The target was the heat shock protein Hsp20 from Hippea.

Target sequence: MSQAIREIVRLLLIEKGPLWEPPCDIFEHKGVFTIELEITDLDTNKLSININDGKKITITGVKHKTIFKSSNYLRAERFFGSFKKQLDLPCSVRLKNIDYSDGILKITLIKE

Starting nanobody (both chains numbered sequentially): EVQLVESGGGLVQAGGSLRLSCVASGITYSILNMAWYRQPPGNERDWVATININDIKYADSVKGRFTVSRDNAKNTLYLQMNSLEPEDTATYYCWDELNKIWGQGTLVTVSS

In silico complex, binder last:
């Protein structure tokens, strides 16, 4: 790998490592709110979900990325590391369920 | 601050059942990464079970007899203990992995 390509890959890894925000969908049906966050390789031991004032949802956690030290990276675009998502809901809610599968973190909330 | 309070311990005959509770309070409602430990009299704390969003794992000595569950609306972790044996006698603690906090413990005594 050329020197210039290695520096570009290194810079992209650094840029993608800081606090980032997962893509998110929110939908509602009959007072049940569902938040879906797209996060692969979520570290389920570092996930935190806080509900402030009953309606301000803060989700923090860590996404891991395997680094292959013996490889020459030609492109490195995937986000990893610490993430944070802050959401405001139109009403007070309480946490009902949390599920993580197929790279989707699904949070179910019920209107109070 | 997060505080953990266990309850439900007591004296029970071998073969009996108990349900322990661990109520969490503080700035977070997420009891996502929690564990149960126990400390037999005169011994070190032993791991009993761990729960996160994707998985529940049990120590071999309690598999099939103990069940961990969670009620997110009540911010409460449960340990259902069935088919209790005298060797299950211990002080039982809940552990919050994210905040690194122990509960105060609840004593379970299993008589023969």
């Amino acid at each position: 790998m050329s020197q210039a390509i290695r520096e570009i890959v290194r810079l992209l890894l650094i840029e993608k490592g800081p606090l980032w925000e997962p893509p998110c969908d929110i939908f509602e049906h009959k007072g049940v709110f569902t938040i879906e966050l797209e996060i692969t390789d979520l570290d389920t031991n570092k996930l935190s979900i806080n509900i402030n004032d009953g309606k301000k949802i803060t989700i923090t956690g860590v996404k891991h990325k395997t680094i292959f030290k013996s490889s020459n990276y030609l492109r490195a675009e995937r986000f990893f590391g610490s993430f944070k998502k802050q959401l405001d809901l139109p009403c007070s809610v309480r946490l009902k369920n949390i599920d993580y599968s197929d790279g989707i973190l699904k949070i179910t909330l019920i209107k109070e | 601050e997060v505080q953990l309070v266990e309850s439900g311990g007591g004296l029970v005959q071998a073969g009996g059942s108990l349900r322990l509770s661990c109520v969490a309070s503080g700035i977070t409602y997420s009891i996502l990464n929690m564990a149960w430990y126990r400390q037999p009299p005169g011994n070190e704390r032993d791991w009993v079970a761990t729960i996160n969003i994707n998985d529940i794992k049990y120590a071999d000595s309690v598999k099939g007899r103990f069940t961990v569950s969670r009620d997110n609306a009540k911010n409460t972790l449960y340990l259902q203990m069935n088919s209790l044996e005298p060797e299950d006698t211990a002080t039982y603690y809940c552990w919050d992995e994210l905040n690194k906090i122990w509960g105060q413990g609840t004593l379970v005594t299993v008589s023969s």

All structures were computed, and every gain, loss or lack of change in binding was a prediction rather than a measurement.

The first step made the binder substitution Leu32→Asn in CDR1. The starting design had no reliable placement on the target, so Leu32 had no known partners. The variant ranked worse and was just as poorly placed, leaving no contacts to explain the result.

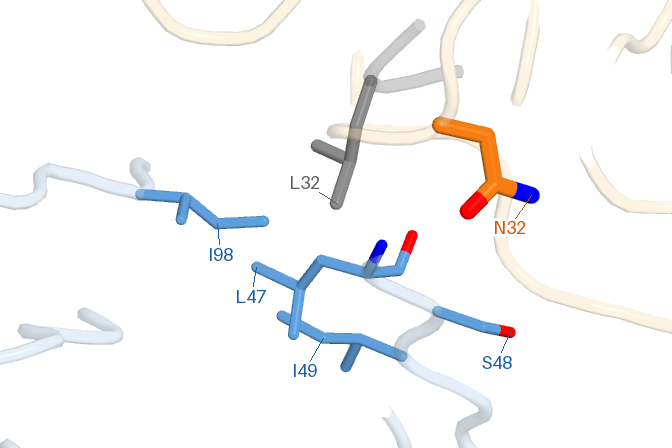
Leu32→Asn near target Leu47, Ser48, Ile49 and Ile98, with the old side chain gray, the new one orange and target residues blue. Dashes in these pictures mark polar contacts in a single prediction; only those that persist from model to model count as bonds in the text.

Step 2 paired Tyr29→Phe in CDR1 with Asn54→Gly in CDR2, again at positions without established contacts. Predicted affinity fell. Removing a hydroxyl and an amide side chain produced no settled binding mode.

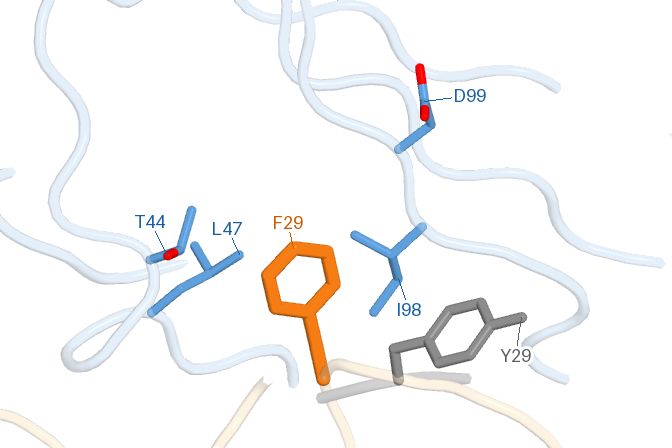
Tyr29→Phe with target Thr44, Leu47, Ile98 and Asp99, the old binder overlaid on the new pose.

Step 3 shortened two residues with unknown partners, through Asn33→Gly in CDR1 and Ile53→Val in CDR2. Computed binding went down, and the complex remained too uncertain to say why.

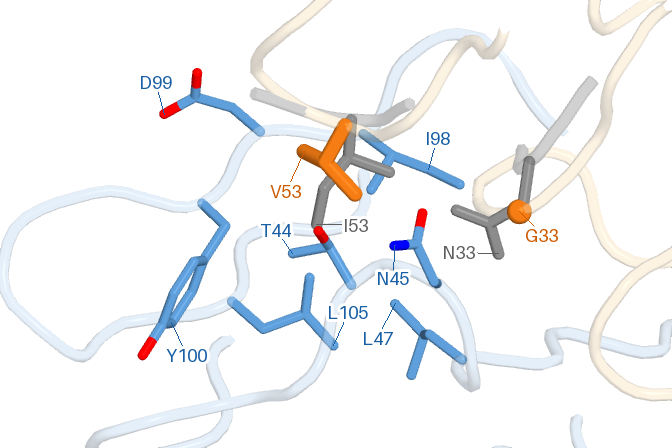
Ile53→Val and Asn33→Gly near target Thr44, Asn45, Leu47 and Ile98.

In step 4, Asn33→Leu alone exchanged that amide for a hydrophobic group of similar size. This was predicted to be damaging, and the binder still lacked a credible site.

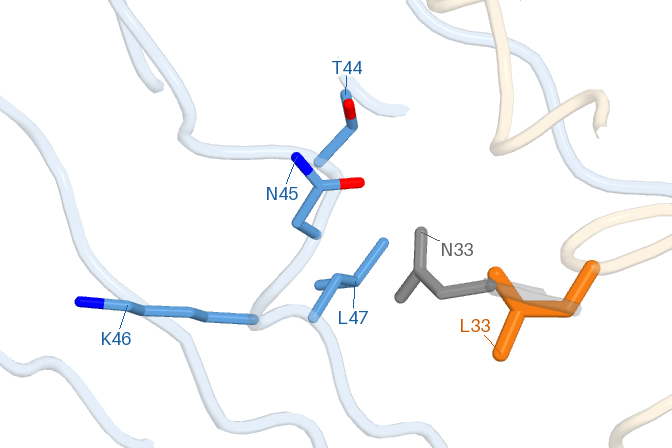
Asn33→Leu beside target Thr44, Asn45, Lys46 and Leu47.

Step 5 combined Ile53→Ser with Glu97→Tyr and Leu98→Glu in CDR3, none of which had defined neighbors on the target. The modelled interaction got weaker, with no dependable structure to interpret.

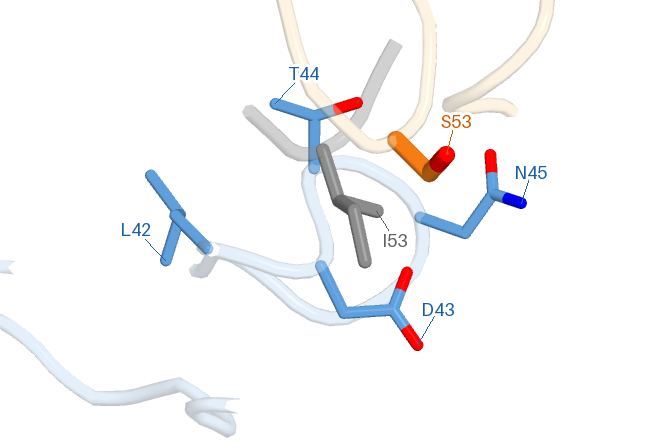
Ile53→Ser with target Leu42 to Asn45, the old binder overlaid on the new pose.

Step 6 replaced two unplaced amides with larger side chains, using Asn33→Tyr and, in CDR2, Asn52→Leu. The pair ranked worse, and the added hydrophobic surface found no consistent partner.

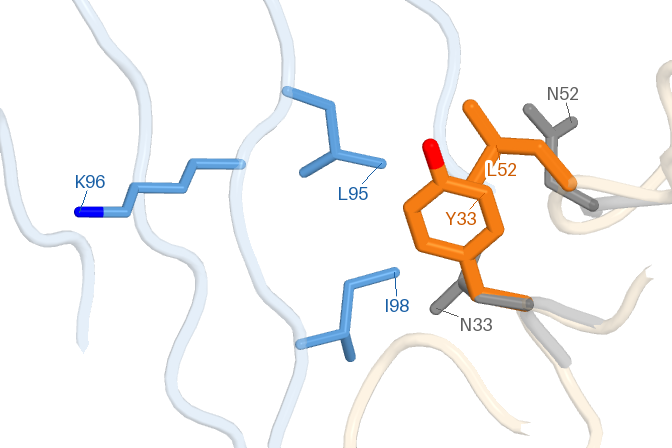
Asn33→Tyr and Asn52→Leu with target Leu95, Lys96 and Ile98, the old binder overlaid on the new pose.

Step 7 tried Asn52→Thr with Asn99→Leu in CDR3, likewise without known contacts. Predicted affinity dropped, and the binder's position stayed unresolved.

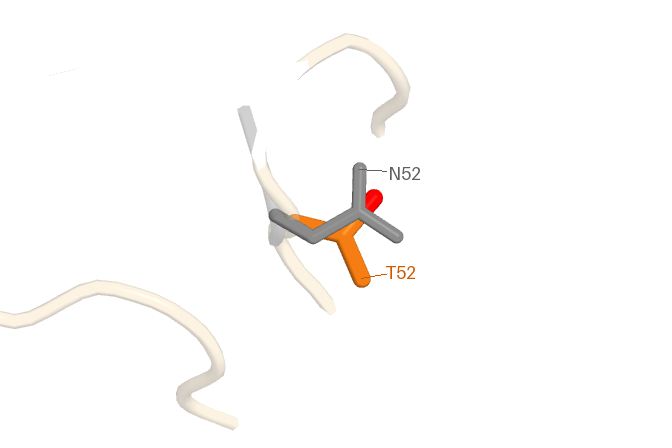
Asn52→Thr, with the old binder overlaid on the new pose and no target residue close enough to draw.

Step 8 brought together Thr28→Ser and Tyr29→Gln in CDR1 with Asn54→Gly, all with undetermined partners. Computed binding went down and no clear interface emerged, so the starting design remained the incumbent.

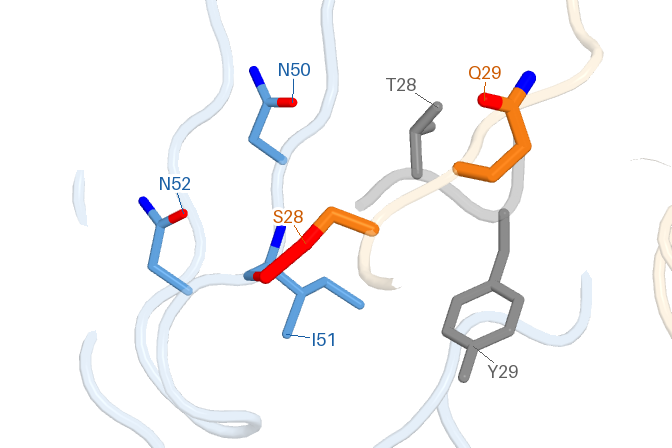
Thr28→Ser and Tyr29→Gln with target Asn50, Ile51 and Asn52, the old binder overlaid on the new pose.

Step 9 combined Asn54→Lys with Glu97→Ile, two more positions without assigned contacts. Predicted affinity rose sharply, and the variant became the incumbent. The binder now had a defined site, where its Lys54 rested against target Thr44, while its Ile97 made no persistent contact. Losing an acidic group and gaining a basic one may have favored this arrangement, but neither substitution was tested alone.

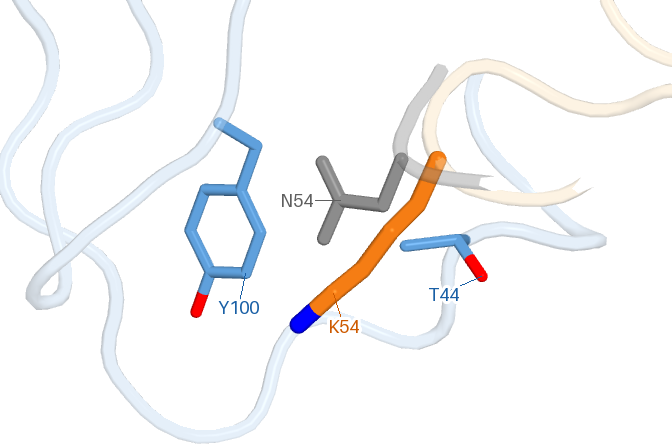
Asn54→Lys near target Thr44 and Tyr100.

Step 10 made Asn33→Leu and Asn52→Leu. In the incumbent, binder Asn33 lay against target Asn45 and hydrogen-bonded to the backbone of Asn45 and Leu47. Binder Asn52 lay against target Thr44 and hydrogen-bonded to it and to Asn45. The modelled interaction got much weaker, and the defined placement was lost. Leucine side chains cannot form hydrogen bonds, so the pair probably left this polar, helical stretch of the target unsatisfied.

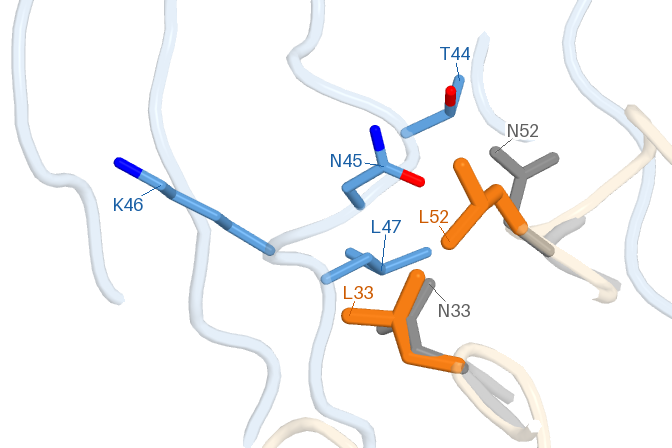
Asn33→Leu and Asn52→Leu with target Thr44 to Leu47, the variant overlaid on the earlier pose.

Step 11 joined Thr28→Ser and Ser30→Pro in CDR1 with Asn52→Leu. Binder Thr28 had hydrogen-bonded to target Asn50 and Asn52, leaned on the latter, and paired its backbone with Ile51. Binder Ser30 had paired its backbone with target Ile49, and binder Asn52 had held target Thr44 and Asn45. The variant ranked far worse and could no longer be placed reliably. Proline lacks a backbone NH and could have disrupted the pairing with the target's strand, although the other substitutions may have contributed.

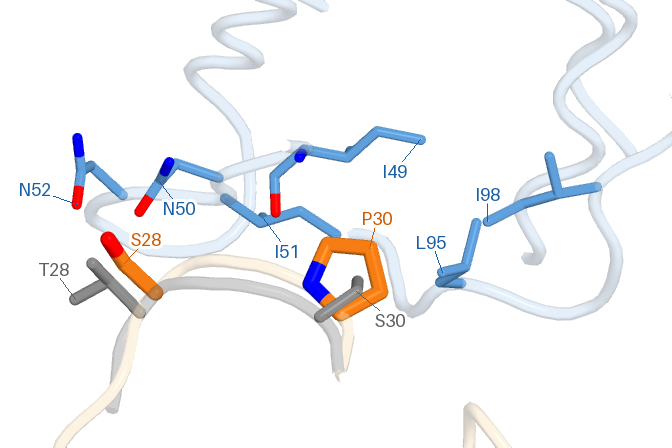
Thr28→Ser and Ser30→Pro with target Ile49 to Asn52, Leu95 and Ile98, the variant overlaid on the earlier pose.

Step 12 tested Asn52→Thr by itself, replacing the binder amide that bonded to target Thr44 and Asn45. Computed binding went down. Thr52 only grazed target Asn45, apparently too short to keep those bonds. Binder Asn33 and Lys54 gained bonds to the backbone of target Thr44 and Tyr100, respectively. However, Asn33 lost its bond to target Leu47, and binder Thr28 lost its bond to target Asn50 and its packing on target Asn52.

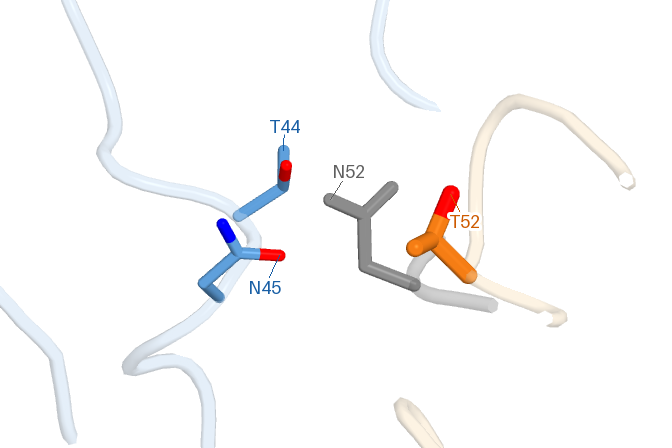
Asn52→Thr beside target Thr44 and Asn45.

Step 13 made Ser30→Ile, where the serine's only contact had been its backbone bond with target Ile49. The substitution was predicted to be advantageous and was carried forward. Ile30 kept that bond and added side-chain packing against target Ile49 and Leu95. A branched hydrophobic residue suits a strand, and here it probably covered nonpolar surface that serine could not. Framework Asn72 also gained a bond to target Asn97, while binder Tyr29 lost one to target Asn50 and binder Leu32 came away from target Ile98.

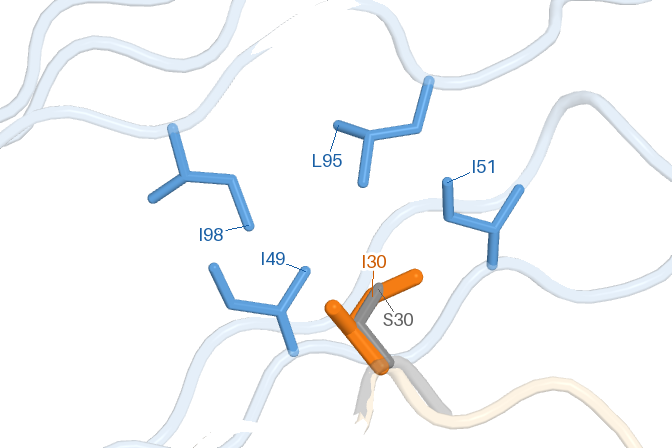
Ser30→Ile among target Ile49, Ile51, Leu95 and Ile98.

Step 14 paired Asn52→Thr with Lys54→Arg. Binder Asn52 still bonded to target Thr44 and Asn45, while Lys54 sat against Thr44 and bonded to the backbone of target Tyr100. Predicted affinity fell. Thr52 made only glancing contact with target Asn45, as did Arg54 with target Leu42, Thr44 and Tyr100. Binder Ile53 and Asn72 also lost contacts, and gains at Ile30, Asn33 and Leu98 seemingly did not compensate. Since Thr52 alone had already ranked worse, arginine's share was unclear.

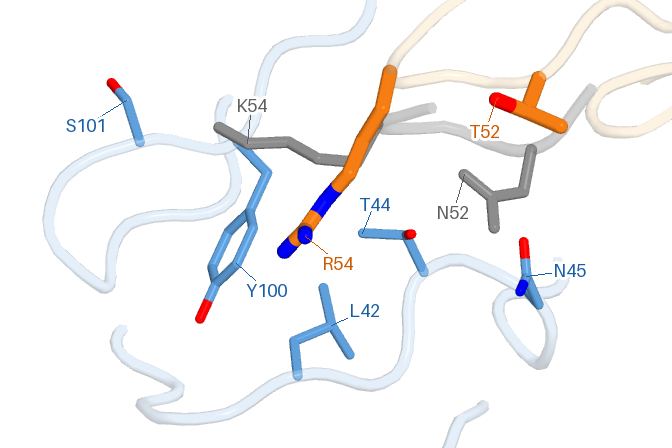
Lys54→Arg and Asn52→Thr near target Leu42, Thr44, Asn45 and Tyr100.

Step 15 combined Tyr29→Leu, Asn52→Thr and Leu98→Ala. Binder Tyr29 had only brushed target Ile49 and Asn50, and binder Leu98 had skimmed target Asn45 to Ser48, whereas binder Asn52 had its bonds to Thr44 and Asn45. Computed binding went up, and this became the incumbent. Leu29 and Thr52 made only light contact, but Ala98 settled against target Lys46. Binder Ile30 reached target Ile51, Leu32 regained target Ile98, and Asn33 switched a bond from the backbone of target Asn45 to that of Thr44. Binder Thr28 lost its bond to target Asn50, and Ile53 left target Leu47. Trimming loosely engaged side chains may have let the loops seat better. Given threonine's earlier results, the benefit more likely came from position 29, position 98 or the combination.

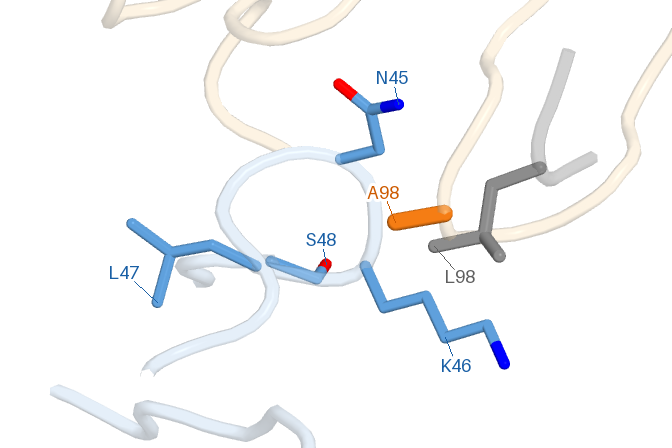
Leu98→Ala beside target Asn45, Lys46, Leu47 and Ser48.

Step 16 made Asn33→Trp, replacing the residue that lay against target Asn45 and bonded to the backbone of Thr44 and Leu47. This was predicted to be severely damaging, and no trustworthy complex remained. The bulky indole presumably could not reproduce the amide's bonds. Glycine, leucine and tyrosine here had also appeared only in variants that ranked worse, suggesting that the amide mattered as well as size.

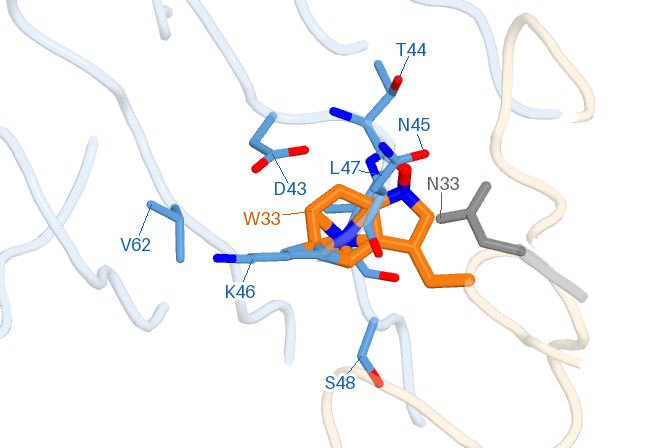
Asn33→Trp near target Asp43 to Ser48 and Val62.

Step 17 combined Ile30→Thr, Leu32→Val and Ala98→Glu. Binder Ile30 had paired its backbone with target Ile49 and packed against Ile49, Ile51 and Leu95. Binder Leu32 had nestled among target Leu47, Ile49 and Ile98, and Ala98 had touched target Lys46. The modelled interaction got much weaker and the placement became uncertain. Smaller or more polar CDR1 side chains probably covered the hydrophobic patch poorly, and glutamate may have been too large despite the nearby lysine. Their effects could not be separated.

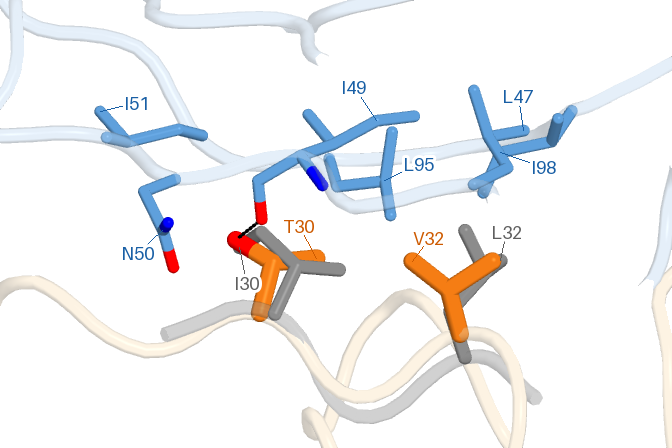
Ile30→Thr and Leu32→Val with target Leu47, Ile49, Ile51, Leu95 and Ile98, the main neighboring residues.

The best design overall came from step 15 and carried Tyr29→Leu, Ser30→Ile, Asn52→Thr, Asn54→Lys, Glu97→Ile and Leu98→Ala. It ranked far better than the start, and its interface was predicted with moderate confidence.

Final sequence: EVQLVESGGGLVQAGGSLRLSCVASGITLIILNMAWYRQPPGNERDWVATITIKDIKYADSVKGRFTVSRDNAKNTLYLQMNSLEPEDTATYYCWDIANKIWGQGTLVTVSS

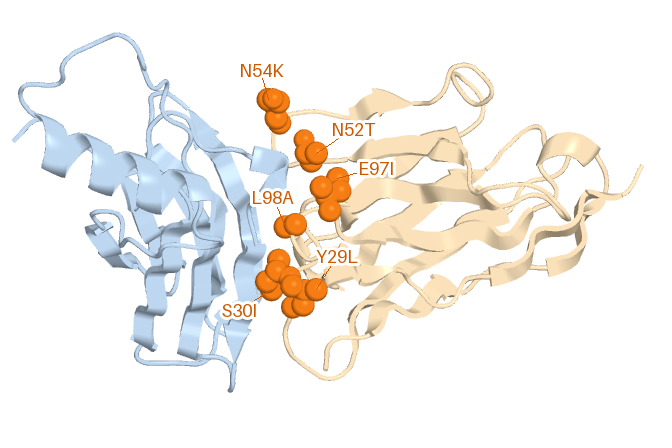
The whole final complex, with the target pale blue, the binder pale orange and side chains that differ from the start as orange spheres.

The predictions favored a binder whose CDR1 ran along the target's strand, with the backbones of Thr28 and Ile30 bonded to target Ile51 and Ile49, and Thr28 also bonded to target Asn52. They favored aliphatic side chains over the adjoining hydrophobic patch: binder Ile30 on target Ile49, Ile51 and Leu95, binder Leu32 on target Leu47, Ile49 and Ile98, and binder Ile53 on target Thr44 and Ile98. At position 33 they favored a compact amide that could bond to the backbone of target Thr44 and Leu47.

Around this core, binder Ile97 rested on target Asn45, the small Ala98 met target Lys46, and Asn99 bonded to target Ser48. Framework Asn72 touched target Leu95 and bonded to the backbone of Lys96. Lys54 arrived with the large predicted gain but was not a main contact in the final model, and Thr52 was favored only in combination. The clearest thing to avoid was replacing Asn33, particularly with a bulky or hydrophobic residue. On the evidence of combined substitutions only, the predictions also disfavored proline at 30, leucine at 52, glutamate at 98, and smaller or more polar replacements for Ile30 and Leu32.